# Fitting a helical minibinder to an acidic, loop-rich site

How do you grip a surface where acidic side chains sit among glycine-rich loops and small nonpolar patches? Covering a charged group strips away its water, and a binder has to make up that cost somewhere. This is the problem posed by our target, a lipocalin-like domain-containing protein from Granulicella.

The target sequence: MRVSVSLVTVLLIGSATSLADPLPAQLQGTWRIARLIPTTNMGCWDSARAQFLVGTTLTYSPKTLHWQGGDVPLTGIVTRMINENDLKAEFDGDPKPADFAQLQIKQPIVTEVNLQHEDADITGGSTEVPGDSVLLVAPNRILGSACGVYFEAQRVPTPHRPTHK

The starting design, an 82-residue minibinder with four helices: SERDRRRLAEALEEARRLIREENLERAVARVVREVDEFLREGVDARNLLFYAKRKLERAARVFDPSGRYERRVKAIFRRYLR

Modelled complex:
Amino acid sequence: MRVSVSLVTVLLIGSATSLADPLPAQLQGTWRIARLIPTTNMGCWDSARAQFLVGTTLTYSPKTLHWQGGDVPLTGIVTRMINENDLKAEFDGDPKPADFAQLQIKQPIVTEVNLQHEDADITGGSTEVPGDSVLLVAPNRILGSACGVYFEAQRVPTPHRPTHK
Amino acid sequence: SERDRRRLAEALEEARRLIREENLERAVARVVREVDEFLREGVDARNLLFYAKRKLERAARVFDPSGRYERRVKAIFRRYLR
């Protein structure tokens, strides 16, 4: 007679803790917003409203995002690999979602970096912080957004060697 | 429209009531302040429903990796975006 000991497995369902990802090394540095990217998605800005972004710079460091003369402290970072379906999920309910073709993404999978940050009082008001969600599409090219308007930014070269001061 | 403004306010209030995490609470409060400012600037309330949804889902991914808050946000906004 075999006695089956029913192991009552105690599932220790611990509280999930938010683990902050480090800033990806590929994102660190200074980027110039080179152009807006036409997309069909709904957003709170249109291209004319977002035009002031072109020519400005974004600097990402491990704990801050710098834009327009101020540092915005980062409070959390999540990096994940996304495909087109993951991007489409951002636009659930939008009749004309953005897609990889509109964003000129040829890879089936890209890295997405989402950055949470403190309130940005860079210009004396509540302002959308550009580039707090980015797609890493090449070593020297990222795609960001502001208020539903997508843009391409290009890496500004780092000085050859920092001077001792 | 006035209907869309009311639906936006109701969606954000439902999302606020589900919060049990301090960093997520702060992130949601930030989105609400941004939405209020955009409304004062004349941004269309229906477009702000999509904006708020995306911002809250992103905050949830960072501050609630279980996915529970994100799934609740998706359900809330589906009701208000139909």
């Amino acid at each position: 007679m075999r006695v089956s000991v029913s192991l009552v497995t105690v599932l220790l369902i611990g509280s999930a803790t938010s683990l902050a990802d480090p800033l990806p090394a590929q994102l660190q540095g200074t980027w110039r917003i080179a152009r807006l990217i036409p997309t069909t998605n709904m957003g709170c800005w249109d291209s004319a409203r977002a035009q002031f972004l072109v020519g400005t710079t974004l600097t990402y460091s491990p704990k801050t995002l710098h834009w327009q003369g101020g540092d915005v402290p980062l409070t959390g970072i999540v990096t994940r690999m996304i495909n087109e379906n993951d991007l489409k999920a951002e636009f659930d309910g939008d009749p004309k979602p953005a897609d990889f073709a509109q964003l000129q993404i040829k890879q089936p999978i890209v890295t997405e970096v989402n950055l949470q940050h403190e309130d940005a009082d860079i210009t004396g008001g509540s302002t959308e912080v550009p580039g707090d969600s980015v797609l890493l599409v090449a070593p020297n090219r990222i795609l960001g957004s502001a208020c539903g308007v997508y843009f391409e930014a290009q890496r500004v070269p780092t000085p050859h060697r920092p001077t001792h001061k | 429209s006035e209907r869309d403004r009311r639906r936006l306010a109701e969606a954000l209030e439902e999302a606020r009531r589900l919060i049990r995490e301090e960093n997520l609470e702060r992130a949601v409060a930030r989105v609400v302040r941004e939405v209020d400012e955009f409304l004062r600037e004349g941004v269309d309330a229906r477009n702000l429903l999509f904006y708020a949804k995306r911002k809250l889902e992103r905050a949830a991914r960072v501050f609630d990796p279980s996915g529970r808050y994100e799934r609740r946000v998706k359900a809330i906004f589906r009701r208000y975006l139909r």

All structures and binding effects here are computed; none comes from a laboratory measurement. Each mutant carries one edit and is compared with the baseline, the best design up to that point.

## 1. N to Y at position 47

Is N to Y at position 47 an upgrade? No, it is a predicted downgrade. On the binder's third helix, N47 hydrogen-bonds to the backbone of target G43. Y47 instead rests against target M42, G43 and C44, while binder Y51 loses its packing with target C44 and E128. The larger ring may cost more in bonding and local fit than it returns.

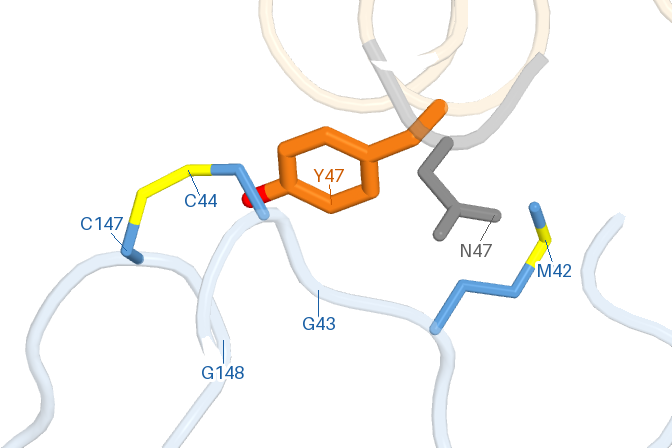
N to Y at position 47, with the old side chain gray, the new one orange and target residues including M42, G43 and C44 blue. These views use one predicted model apiece and draw its polar contacts as dashes; the description keeps to bonds found in a majority of the models.

## 2. Y to M at position 51

Would the mutant with Y to M at position 51 be preferred over the baseline? No, the baseline is predicted to bind better. Y51, on helix 3, lies against target C44, E128 and C147 and hydrogen-bonds to E128. Methionine keeps only the C44 contact, and binder K55 loses its salt bridge to target D132. Tyrosine's ring and hydroxyl seem to suit this partly greasy, partly charged spot.

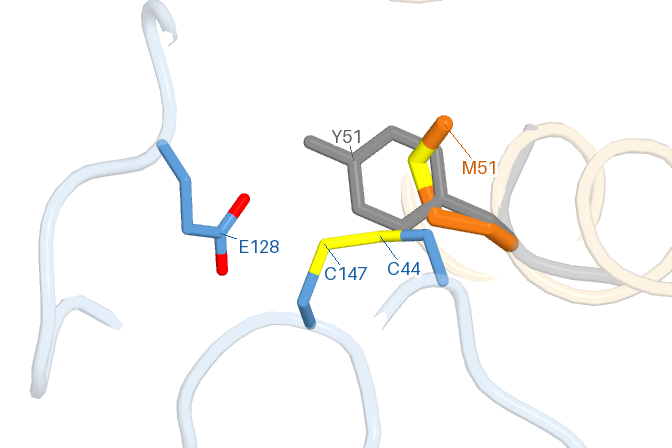
Y to M at position 51, beside target C44, E128 and C147.

## 3. F to I at position 38

What does F to I at position 38 do to predicted binding? The effect is strongly negative. F38 reaches from helix 2 to target C44 and C147, whereas isoleucine finds no lasting partner. The binder shifts, and its R30 and R33 lose hold of target D119. A shorter, branched side chain probably cannot cover the cysteines as the flat ring does.

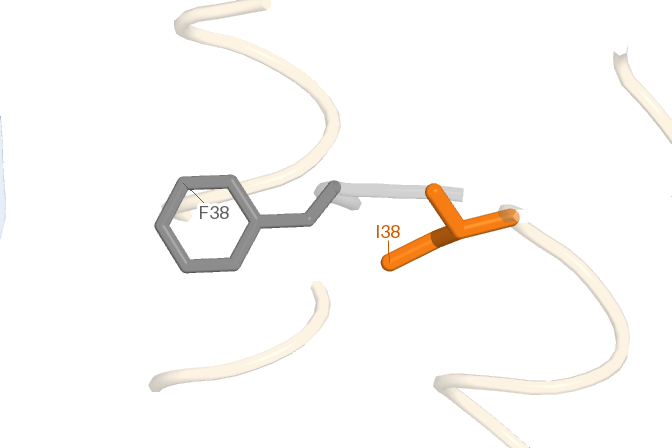
F to I at position 38, with the old binder laid onto the new pose.

## 4. K to T at position 53

Does K to T at position 53 make a worse binder than the baseline? Yes, worse, according to the prediction. K53, on helix 3, hydrogen-bonds to the backbone of target A89 and leans on target D92. Threonine does neither, presumably for lack of reach. Binder K74 picks up a bond to the A89 backbone, but that apparently does not compensate.

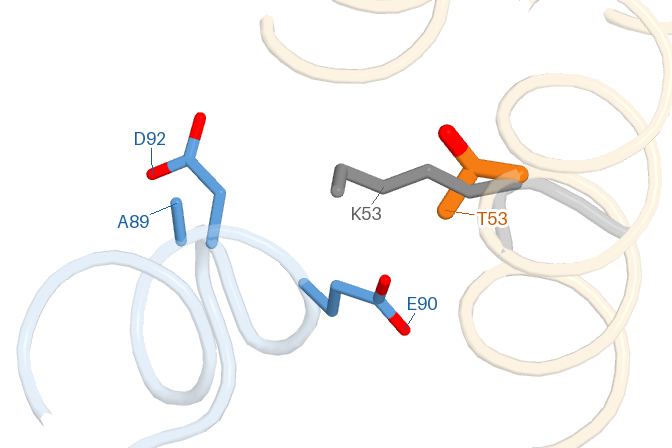
K to T at position 53, near target A89, E90 and D92.

## 5. E to I at position 21

Is E to I at position 21 an upgrade? Yes, a predicted upgrade, and this mutant becomes the baseline. Position 21 lies in a binder loop, where neither side chain makes sustained contact with the target. Elsewhere, binder V62 gains contact with target N114, but the contacts offer no clear explanation. An indirect effect on the binder's own shape is one possibility.

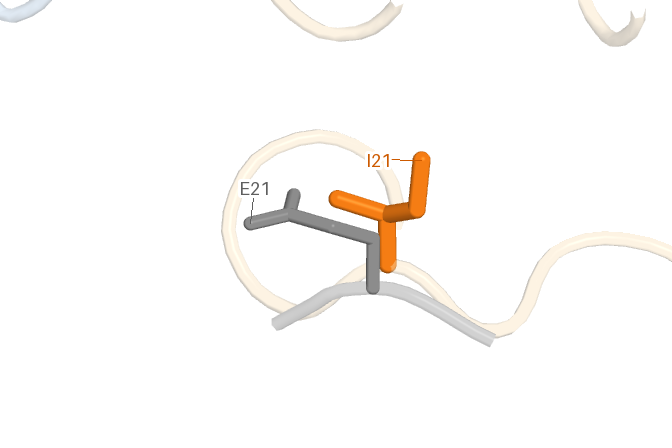
E to I at position 21, with no target residue close enough to draw.

## 6. E to I at position 34

Would E to I at position 34 be preferred for engaging the target? No, the baseline is expected to bind far better. E34, on helix 2, touches target T127 and sits near the like-charged target E128. Isoleucine removes that apparent repulsion but makes no stable contact. The binder changes position, and its R30 loses hydrogen bonds to target Q116 and H117. The glutamate may help set the pose despite its awkward neighbor.

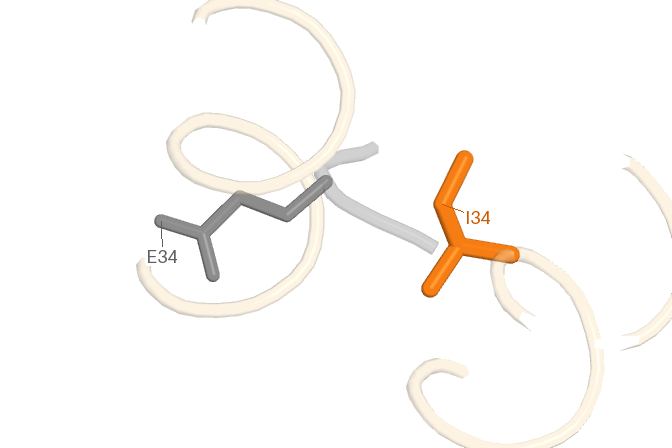
E to I at position 34, with the old binder superimposed on the new pose.

## 7. K to I at position 55

What is the computed effect of K to I at position 55 on binding? Sharply negative. K55, on helix 3, forms salt bridges with target E128 and D132, while isoleucine merely grazes E128. Binder R30 and K53 lose hydrogen bonds too. The likely problem is that these acids now face a hydrocarbon where they had a positive partner.

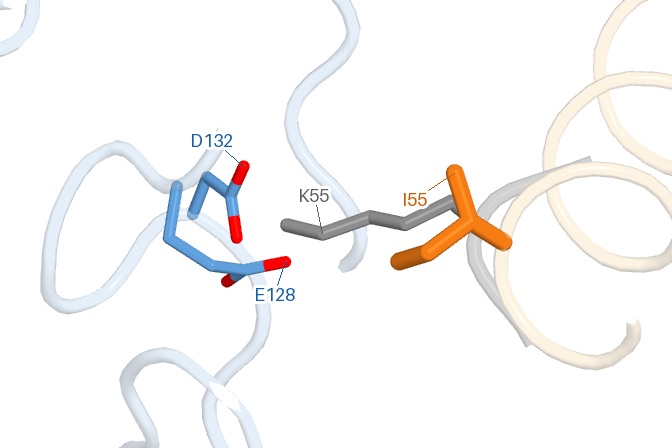
K to I at position 55, facing target E128 and D132.

## 8. E to L at position 37

Is the mutant with E to L at position 37 worse at binding than the baseline? No, they are predicted to be comparable. On helix 2, E37 rests against target T127, and leucine only brushes target G124 and S126. Neither arrangement seems to offer an advantage along this loop, so the baseline keeps E37.

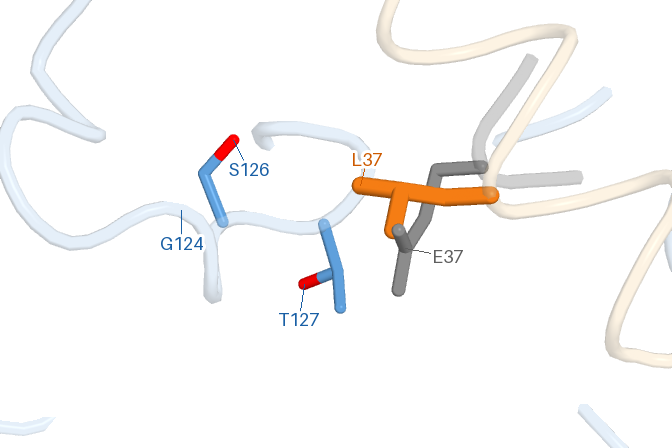
E to L at position 37, alongside target G124, S126 and T127.

## 9. R to S at position 58

Is R to S at position 58 an upgrade? No, the prediction is more of a sidegrade. R58, on helix 3, pairs with target E90 and contacts target N114 and S133. Serine gives up the salt bridge but hydrogen-bonds to N114, and binder V62 gains contact with target I77. These gains may offset the losses, which include binder R61's bridge to target E112. R58 stays.

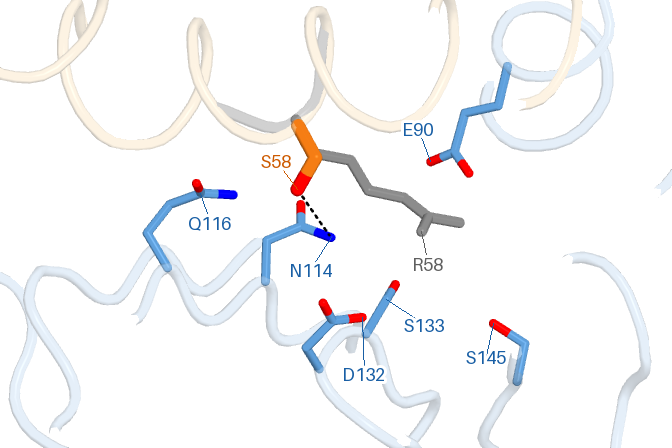
R to S at position 58, among target residues including E90, N114 and S133.

## 10. R to F at position 46

Would R to F at position 46 be preferred over the baseline? No, neither version is predicted to bind better, and the edit is dropped. Both side chains reach from helix 3 to lie against target M42. Arginine's hydrocarbon stem may serve that nonpolar contact about as well as a ring.

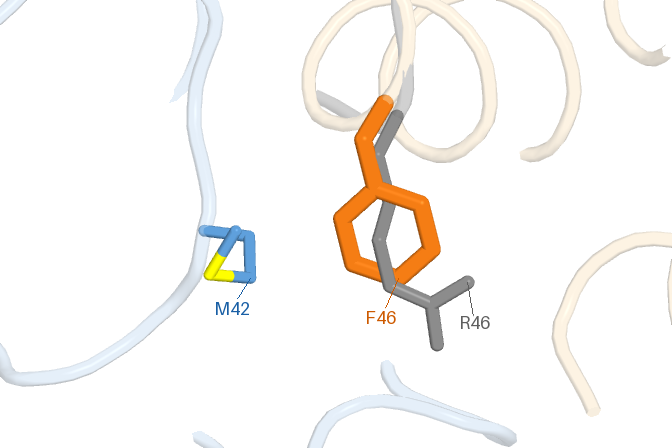
R to F at position 46, next to target M42.

## 11. R to W at position 30

What is the predicted effect of R to W at position 30? Neutral. R30, on helix 2, hydrogen-bonds to target Q116 and the H117 backbone and touches D119. Tryptophan loses the bonds but lies against H117 and D119. Its broad surface may make up the difference, though the edit is not carried forward.

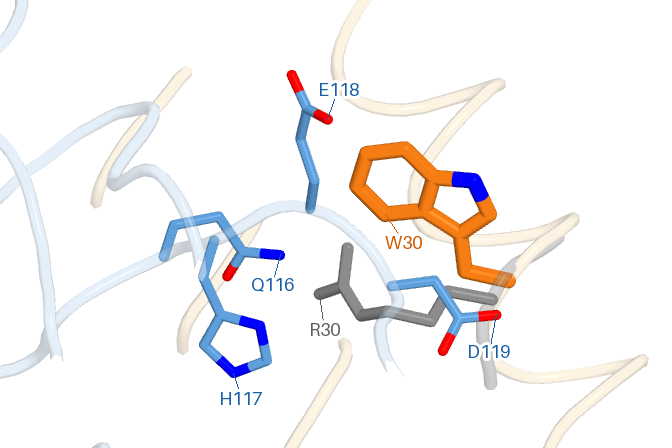
R to W at position 30, with target Q116, H117, E118 and D119.

## 12. R to L at position 30

Does R to L at position 30 leave binding worse than the baseline's? No, the two are computed to be comparable. Leucine also gives up arginine's hydrogen bonds, settling against target E118 and D119. With such different side chains faring alike, those bonds look dispensable, at least while some packing remains. The baseline retains R30.

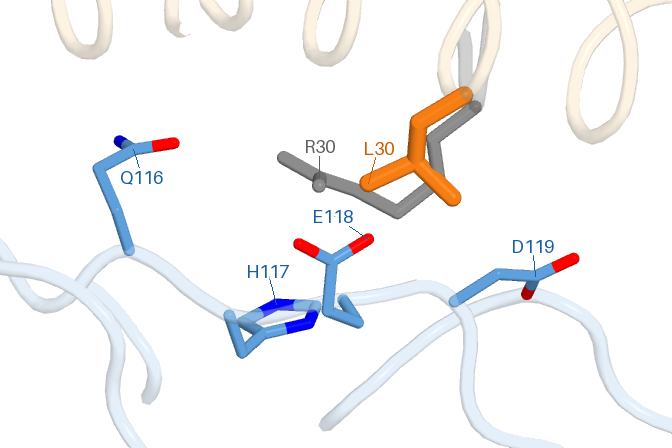
R to L at position 30, with target Q116, H117, E118 and D119.

## 13. F to R at position 50

Is F to R at position 50 an upgrade? No, it is a predicted sidegrade. F50, on helix 3, spans target M42, G93 and D94. Arginine lets go of M42, keeps D94 and hydrogen-bonds to the G93 backbone. Meanwhile, binder K53 and R54 lose bonds to the target's backbone, so the changes may roughly cancel. F50 remains.

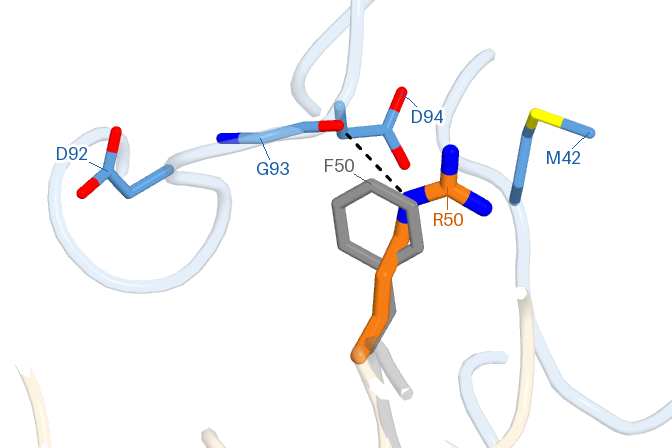
F to R at position 50, near target M42, D92, G93 and D94.

## 14. R to H at position 61

Would the mutant with R to H at position 61 be the preferred binder? No, the baseline is predicted to bind much better. R61, on helix 3, sits against the like-charged target R80 but also forms salt bridges with target E90 and E112. Histidine touches target V78 and R80 and makes neither bridge. Being shorter and mostly uncharged, it is probably a poor partner for those acids, even though binder R54 now pairs with E90.

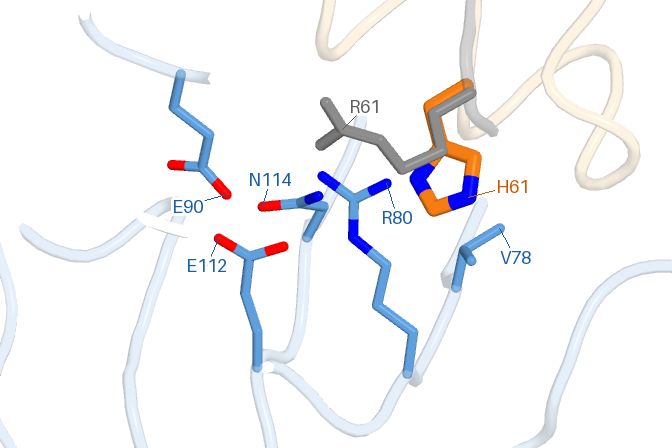
R to H at position 61, among target residues including V78, R80, E90 and E112.

## 15. A to F at position 59

What is the expected effect of A to F at position 59 on binding? Negative, by a wide margin. A59, on helix 3, only skims target Q116. Phenylalanine makes fuller contact, but binder R30 loses its bond to Q116, and binder Y51 and K53 lose contacts as well. The ring may act as a wedge that disturbs the surrounding fit.

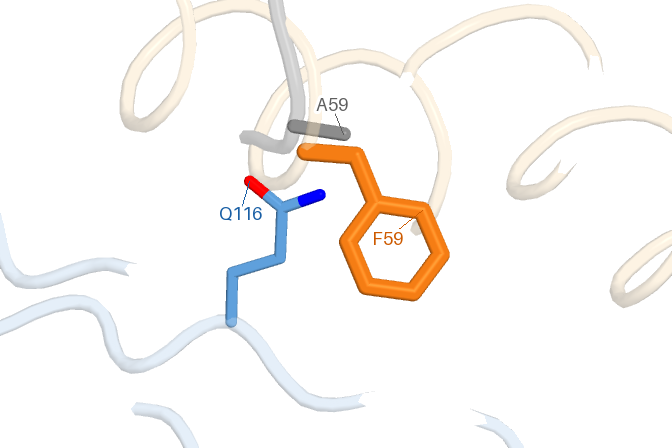
A to F at position 59, beside target Q116.

## 16. F to Y at position 50

Is the mutant with F to Y at position 50 worse than the baseline? No, their predicted binding is similar. Tyrosine preserves the ring's contacts with target M42, G93 and D94 and adds a hydrogen bond to the G93 backbone, while binder K53 loses its bond to target A89. As with arginine here, the new bond brings no clear net gain, and the edit is left behind.

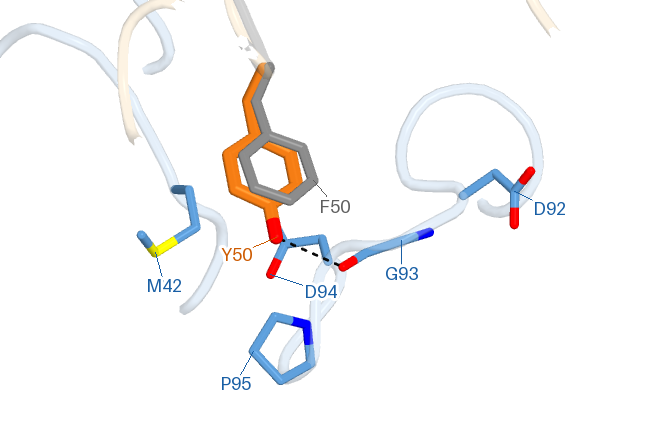
F to Y at position 50, near target residues including M42, G93 and D94.

## 17. A to V at position 15

Is A to V at position 15 an upgrade? Yes, a predicted upgrade, and it joins the baseline. On helix 1, neither alanine nor valine keeps contact with the target. Binder K53 loses a bond to the backbone of target E90, which does not explain the gain. Valine might improve packing within the binder, but that is conjecture.

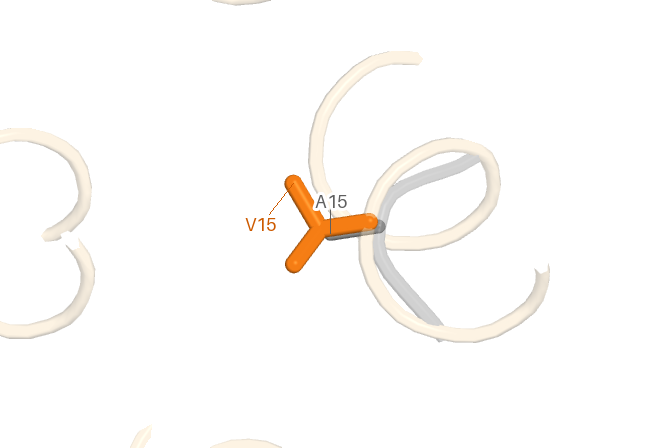
A to V at position 15, with no target residue close enough to draw.

## The resulting design

The best design carries E to I at position 21 and A to V at position 15. It fares far better than the start in the predictions, and its interface is modelled with confidence, although neither edited residue makes steady contact with the target.

Its sequence: SERDRRRLAEALEEVRRLIRIENLERAVARVVREVDEFLREGVDARNLLFYAKRKLERAARVFDPSGRYERRVKAIFRRYLR

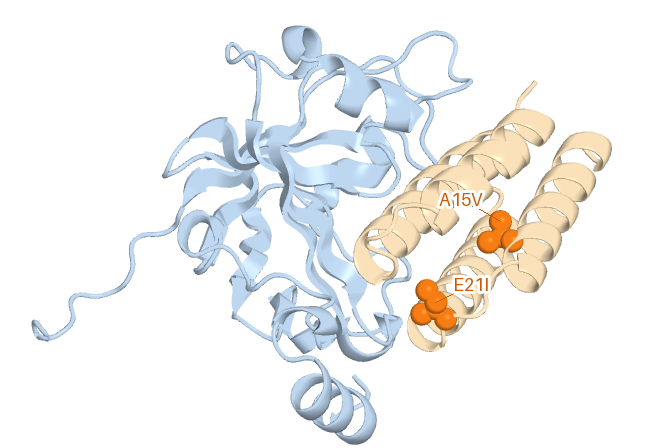
The final complex, with the target pale blue, the binder pale orange and the edited side chains I21 and V15 as orange spheres.

## What this target wants from a binder

The predictions favor an interface carried by helix 3, with support from helix 2. Long, positive side chains suit the acidic regions: binder K55 against target E128 and D132, binder R61 against target E90 and E112, and binder K53 reaching target D92 and the A89 backbone. Target C44 and C147 appear best served by aromatic rings, supplied by binder F38 and Y51, with the tyrosine also bonding to target E128.

They also favor keeping binder N47 compact and polar, A59 small and E34 in place despite its acidic neighbor. Avoid bulky rings at 47 and 59, shorter uncharged replacements at 53, 55 and 61, and isoleucine at 34 or 38. Binder positions 30, 37, 46, 50 and 58 tolerate the replacements tried, without improving. Away from the contact surface, the predictions favor branched, nonpolar side chains at binder positions 15 and 21.